The target is the adenylyltransferase SoFic-like C-terminal domain-containing protein from Gracilimonas.

Target sequence: MISHKPEYYSLLRGVTEQQDWEPWLIFMLKAVEVTAEKTMKRIDDIRILLDEILEEAKHKLPDRVYSKELIELLFEQPYCKVKFLVDRNLAKRQTAADYLKELERAGILKSKQVGREMLYLNTRLYELLSS

Starting minibinder: DNPLIALLRRIIRYLEDLLAELRRLRRRHRINPRVFRRVLKLFASIIKELKKVVKDLSDGPDNPRHRRKLMKRVMRLATRILRKLMRFMSRFRQ

Predicted starting complex, target first:
Amino acid sequence: MISHKPEYYSLLRGVTEQQDWEPWLIFMLKAVEVTAEKTMKRIDDIRILLDEILEEAKHKLPDRVYSKELIELLFEQPYCKVKFLVDRNLAKRQTAADYLKELERAGILKSKQVGREMLYLNTRLYELLSS
Amino acid sequence: DNPLIALLRRIIRYLEDLLAELRRLRRRHRINPRVFRRVLKLFASIIKELKKVVKDLSDGPDNPRHRRKLMKRVMRLATRILRKLMRFMSRFRQ
Repeated sequence: MISHKPEYYSLLRGVTEQQDWEPWLIFMLKAVEVTAEKTMKRIDDIRILLDEILEEAKHKLPDRVYSKELIELLFEQPYCKVKFLVDRNLAKRQTAADYLKELERAGILKSKQVGREMLYLNTRLYELLSS
Repeated sequence: DNPLIALLRRIIRYLEDLLAELRRLRRRHRINPRVFRRVLKLFASIIKELKKVVKDLSDGPDNPRHRRKLMKRVMRLATRILRKLMRFMSRFRQ
């Protein structure tokens, strides 16, 4: 989209001056196509990362901590906190805190104090979503 | 097919592939199931509208008024698709 600024302005002038929407529409649809392709790649990259972290967690976490549901929660957004685990009935408060500490010790999450809350960042997911 | 119809058909294929991948993820994992359902429903509706527009462009009347009306509808769809894809791509940044 941004890389096509001169073309965008030229096509927009054509619409206003010549009442010809088709070239501008094709330009917009090509932007949609590029964006859709990028979205598919991001979905694939997220799926690959999820598979990698599932396998990593299965081998690095104690059996009492590891579950597929726990790792899936880490992918709902690029951060987690104790309340999220409790709300999902994955563990009570104390155990949920233990799980997050184990995930940090394993290198899967990184803790960060934000105000009065401790957040646990899924840094690899965060980096993927920022690219 | 003319260049517009070919481009619309490519977009439809990309969106259908996206839906298939999202459905596969939903079946294998329980990640934001309400969000996935809403996104799947939205894009399925968009694909249906795009297919209808492609059919109208292929089989419909060849007059300037009808063509202008279809172009406006495609423009609204394109804007809507682009906005939703960009929101989806940035969903986790906040």

Nothing here was measured: every structure and outcome is a computed prediction.

Q: How does the starting binder respond to I to F at position 11 and R to W at position 24?

A: It becomes a far poorer predicted binder, with no reliable placement on the target. Binder I11 lies in the first helix against target L29, V32 and E33, while R24 has no stable partner. A rigid phenyl ring may crowd that patch, though the mutations are not separated. The starting design remains the incumbent.

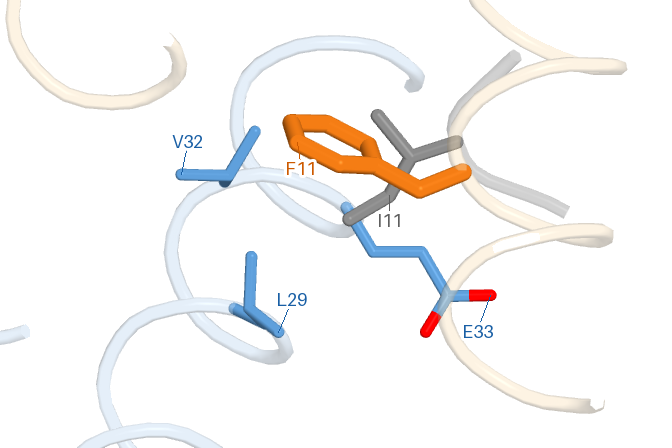
I to F at position 11, overlaid on the earlier pose near target L29, V32 and E33, with the old side chain gray, the new one orange and target residues blue. Dashes in these pictures mark polar contacts in a single prediction; the text counts only contacts that most of the models share.

Q: What about R to L at position 68, L to Q at 85 and M to L at 89?

A: This is a far poorer predicted binder, and its pose is uncertain. In the binder's third helix, R68 has no regular partner, L85 rests on target T35, A36 and T39, and M89 on target K38, T39 and R42. Burying a polar glutamine at 85 is a plausible cost.

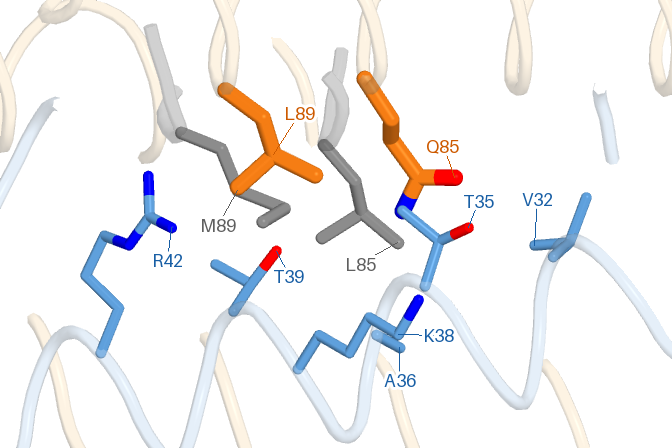
M to L at position 89 and L to Q at 85, near target T35, A36, T39 and R42.

Q: The next round combines L to K at position 4, S to P at 90 and F to E at 92. What follows?

A: A far poorer predicted binder results, lacking a dependable pose. Binder L4 grazes target L25, I26 and L29, S90 makes no lasting contact, and F92 leans on target L129. Charges may sit badly beside these nonpolar groups, and proline could distort the binder's tail.

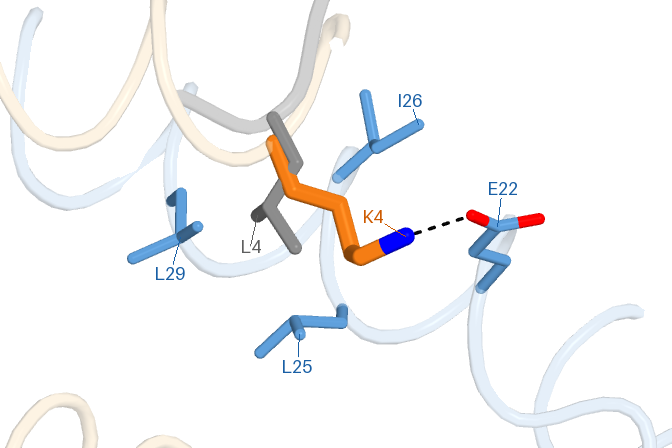
L to K at position 4, near target E22, L25, I26 and L29.

Q: How do R to H at position 10 and H to Y at 29 fare?

A: The variant is a far poorer predicted binder and cannot be placed with confidence. Binder R10 forms a salt bridge with target E33, which a shorter, mostly neutral histidine would struggle to keep. The binder's loop residue H29 nestles against target L50 and K68 and hydrogen-bonds to E72, where tyrosine may fit less well.

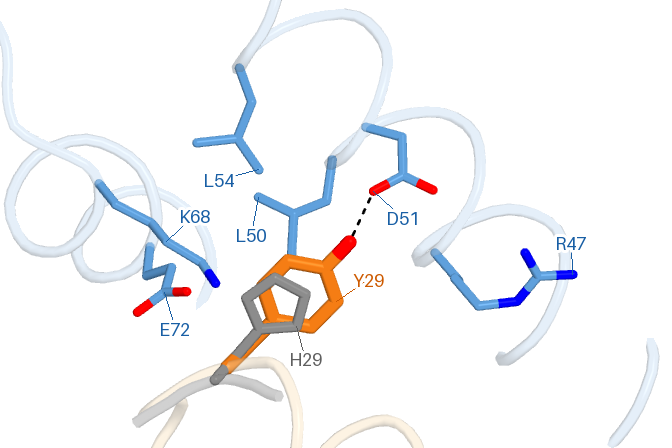
H to Y at position 29, near target L50, K68 and E72.

Q: What comes of L to F at position 4 with I to L at 31?

A: They give a far poorer predicted binder. Binder F4 settles onto target L25 and L29, but L31 keeps only target E72, where isoleucine also reached F75 and E76. Neighboring binder N32 loses a hydrogen bond to the backbone of target E76, suggesting that the loop depends on side-chain shape.

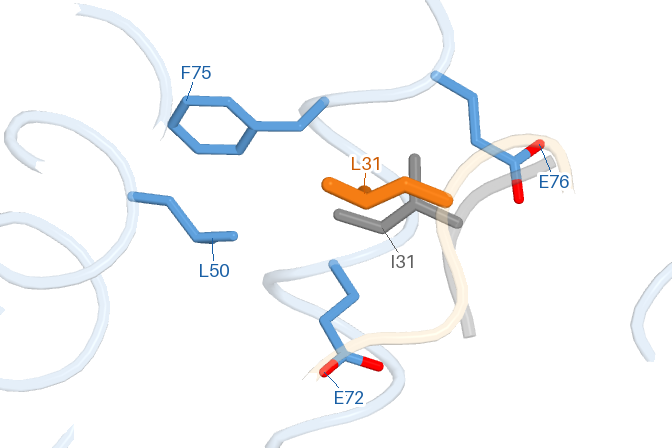
I to L at position 31, near target E72, F75 and E76.

Q: And I to M at position 11 with A to L at 78?

A: The result is a far poorer predicted binder with no trustworthy pose. Binder I11 sits on target L29 and V32, which A78 brushes from the third helix. Longer side chains at both positions may overfill that shared space.

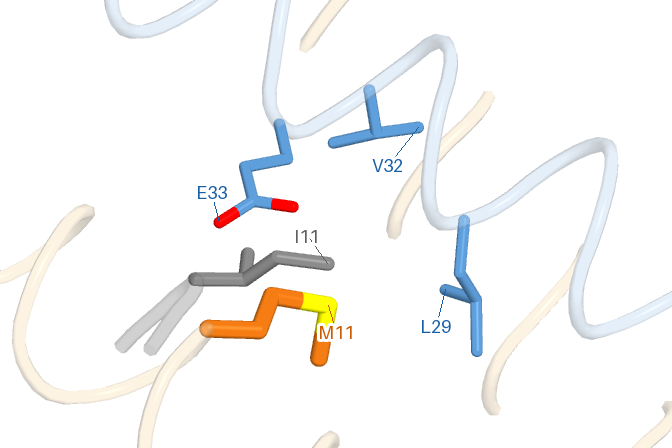
I to M at position 11, overlaid on the earlier pose near target L29, V32 and E33.

Q: What happens with I to V at position 11 and I to G at 31?

A: The design is a far poorer predicted binder, its position unresolved. Valine only trims the side chain facing target L29 and V32. Glycine removes the one lying on target E72, F75 and E76 and adds flexibility to the loop, making it the likelier cause.

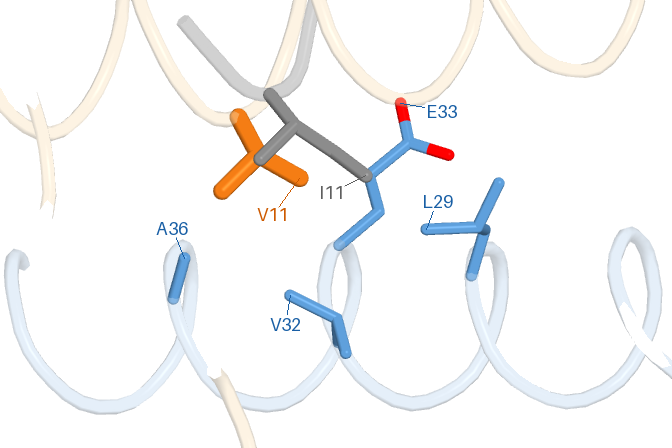
I to V at position 11, overlaid on the earlier pose near target L29, V32 and E33.

Q: Where do L to V at position 18 and I to V at 81 leave the design?

A: It is about as good a predicted binder as the incumbent, which stays. Binder V18 retains target T39 and M40 and adds I43, while V81 only skims target V32, which isoleucine met firmly. These positions appear to tolerate smaller nonpolar residues.

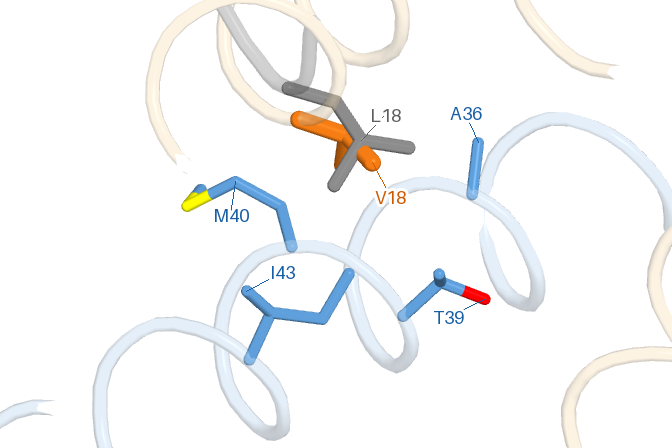
L to V at position 18, near target T39, M40 and I43.

Q: How does I to G at position 31 do alongside N to D at 32?

A: The pair makes a far poorer predicted binder with no convincing pose. Binder N32 hydrogen-bonds with target E76. Aspartate would put a negative charge beside that glutamate, just as glycine gives up the adjacent packing on target F75.

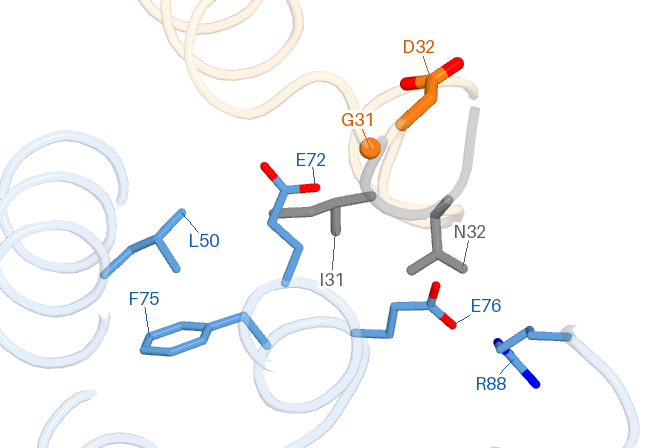
I to G at position 31 and N to D at 32, near target E72, F75 and E76.

Q: What is the effect of L to K at position 4, Y to G at 14 and E to D at 21?

A: A far poorer predicted binder emerges, without a settled pose. Binder Y14 covers target E33 and E37, and glycine both removes that ring and tends to destabilize helices. Aspartate shortens binder E21, which pairs with target R47, and lysine again faces a nonpolar patch. Any could contribute.

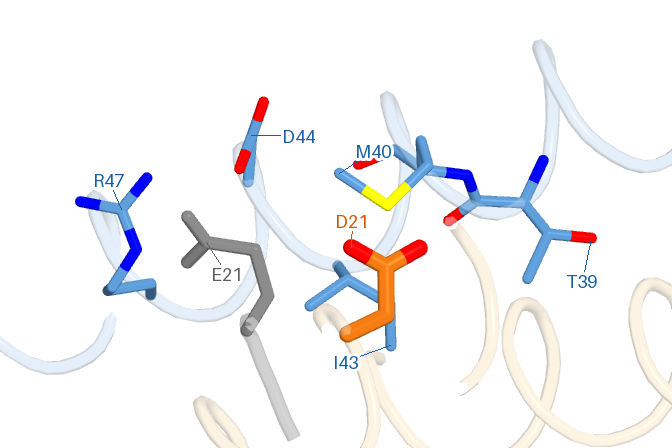
E to D at position 21, overlaid on the earlier pose near target M40, D44 and R47.

Q: What about L to I at position 4, I to E at 11 and I to M at 31?

A: This too is a far poorer predicted binder, with its placement in doubt. The mutations at 4 and 31 keep nonpolar character. Glutamate at 11 looks more disruptive, bringing charge against target L29 and V32 and next to the like-charged E33.

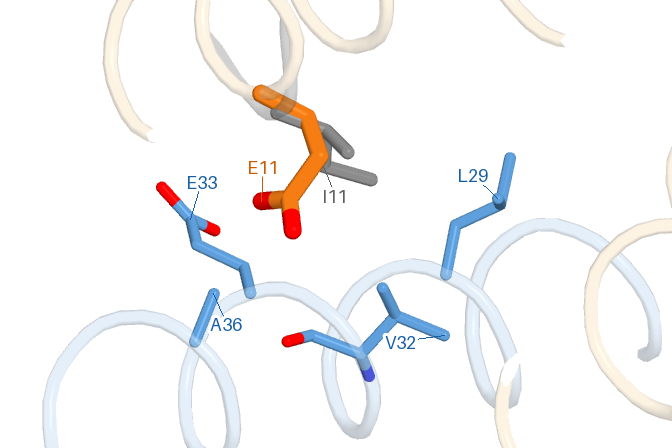
I to E at position 11, overlaid on the earlier pose near target L29, V32 and E33.

Q: How do I to V at position 11, N to D at 32 and F to K at 92 combine?

A: They yield a far poorer predicted binder that finds no reliable pose. Valine is a modest trim, whereas aspartate may repel target E76, and lysine replaces the ring resting on target L129 with a charged side chain.

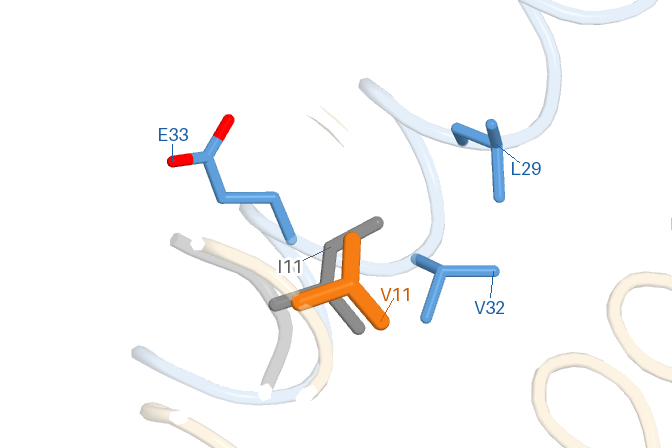
I to V at position 11, near target L29, V32 and E33.

Q: What follows from R to K at position 67 and F to S at 92?

A: The variant is a comparable predicted binder and does not displace the incumbent. Binder K67 drops arginine's salt bridge with target E22, while S92 still touches target L129 and hydrogen-bonds to R42. Neither that bridge nor the aromatic ring seems essential, though gains and losses may cancel.

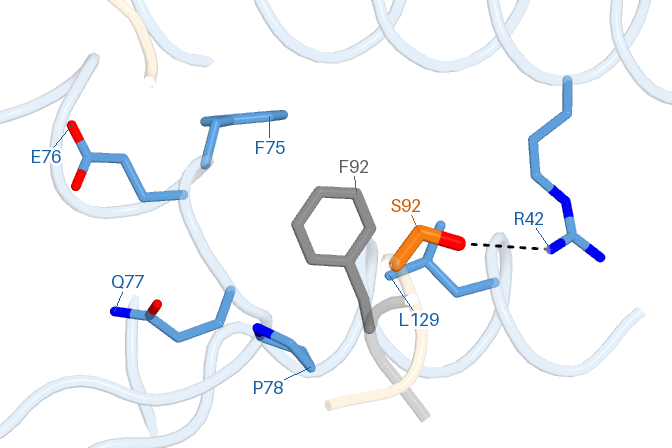
F to S at position 92, near target R42 and L129.

Q: And L to F at position 7, E to D at 21 and S to W at 90?

A: These make a far poorer predicted binder, with no credible pose. Binder L7 fits against target I26, L29 and K30, where a ring may be too bulky. Aspartate may fall short of target R47, and tryptophan adds bulk where serine had no steady partner.

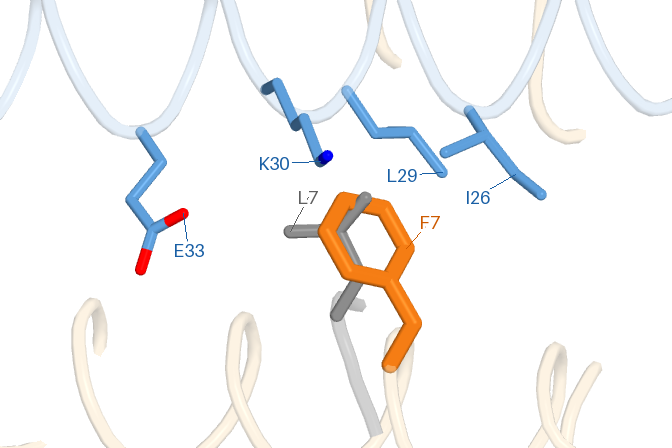
L to F at position 7, near target I26, L29 and K30.

Q: How does the design take R to Q at position 24 with H to L at 29?

A: It is a far poorer predicted binder. Binder Q24 merely grazes target R47. Binder L29 touches target E72 and F75 but loses histidine's hydrogen bond to E72 and its packing on L50 and K68. Although binder R28 gains a salt bridge with target D51, backbone hydrogen bonds from binder R28 and R30 vanish, suggesting that histidine positions the loop.

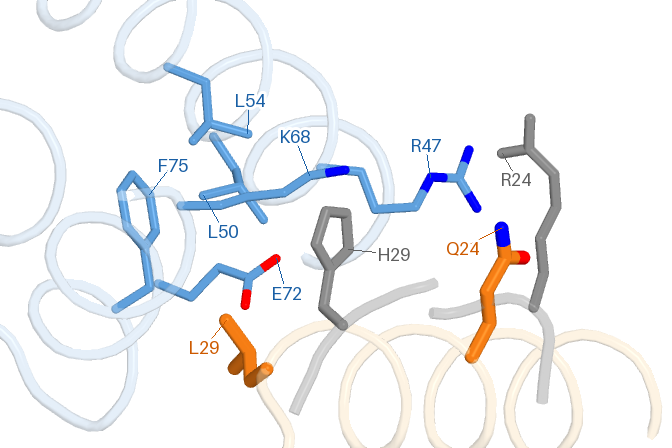
H to L at position 29 and R to Q at 24, near target R47, L50, K68 and E72.

Q: What comes of E to M at position 21 with M to A at 75?

A: The variant is a better predicted binder and becomes the incumbent, carrying both mutations forward. Binder E21 touched target M40 and paired with R47, but lay near the like-charged D44. Methionine gives up the bridge, removes the repulsion and packs along target M40, I43 and D44, plausibly a good trade. Binder A75 keeps target W21 and W24 while releasing L25. Elsewhere, binder Y14 reaches target M40 and binder R28 pairs with target D51. Neither mutation is tested alone.

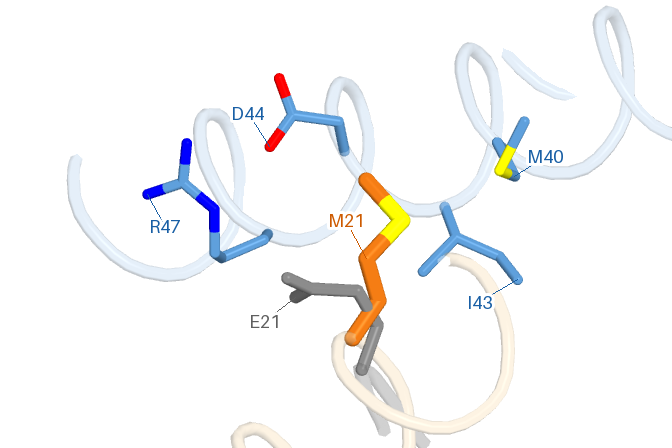
E to M at position 21, near target M40, I43, D44 and R47.

Q: On this incumbent, what do L to F at position 22, K to D at 72 and M to Q at 89 do?

A: They produce a far poorer predicted binder. Binder F22 still meets target I43, but D72 largely loses lysine's contact with target W21, and binder M71 loses that tryptophan too. Binder Q89 trades packing on target K38, T39 and R42 for hydrogen bonds to T39 and the backbone of T35. These may not repay the lost nonpolar contact.

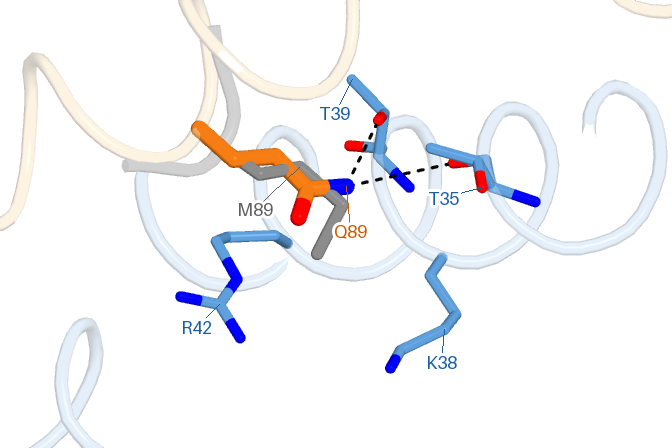
M to Q at position 89, near target T35, K38, T39 and R42.

Q: What about I to V at position 11, M to L at 89 and F to P at 92?

A: This is a better predicted binder, and all three mutations enter the incumbent. Binder V11 keeps target L29 and V32 but leaves E33. Binder L89 releases target T39 while keeping K38 and R42, including a backbone hydrogen bond to R42. Binder P92 packs against target Y126 as well as L129, perhaps seating the tail more snugly. Credit cannot be divided, but V11 and L89 both appeared in unsuccessful rounds, so their companions there, or the earlier background, probably mattered.

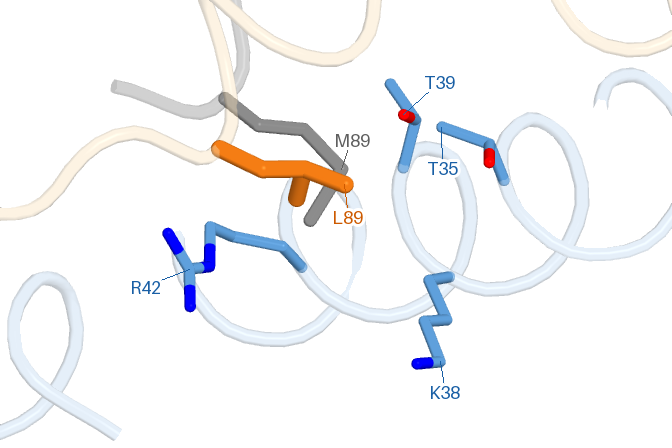
M to L at position 89, near target T35, K38, T39 and R42.

The best design overall carries V11, M21, A75, L89 and P92. It is a far better predicted binder than the start, with a confidently modelled interface.

Final sequence: DNPLIALLRRVIRYLEDLLAMLRRLRRRHRINPRVFRRVLKLFASIIKELKKVVKDLSDGPDNPRHRRKLMKRVARLATRILRKLMRFLSRPRQ

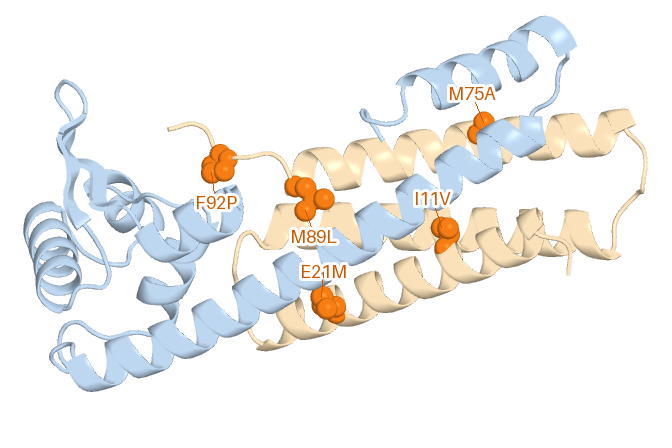
The final complex, with the target pale blue, the binder pale orange and the mutated side chains as orange spheres.

The predictions favor nonpolar side chains on two binder helices, laid along the target's L29, V32, T39, M40 and I43. That means leucine at binder positions 7 and 85, valine or isoleucine at 11, tyrosine at 14 and methionine at 21. Alanine at 75 suffices beside target W21 and W24, while leucine at 89 and proline at 92 suit target R42, Y126 and L129. The predictions also favor keeping binder R10 opposite target E33, and the binder loop's H29, I31 and N32 against target E72, F75 and E76. Since mutations always come in groups, the cautions are inferences: avoid bulkier residues around target L29 and V32, polar ones at binder 85 and 89, glycine at 14 and 31, and negative charge facing target E33, D44 or E76.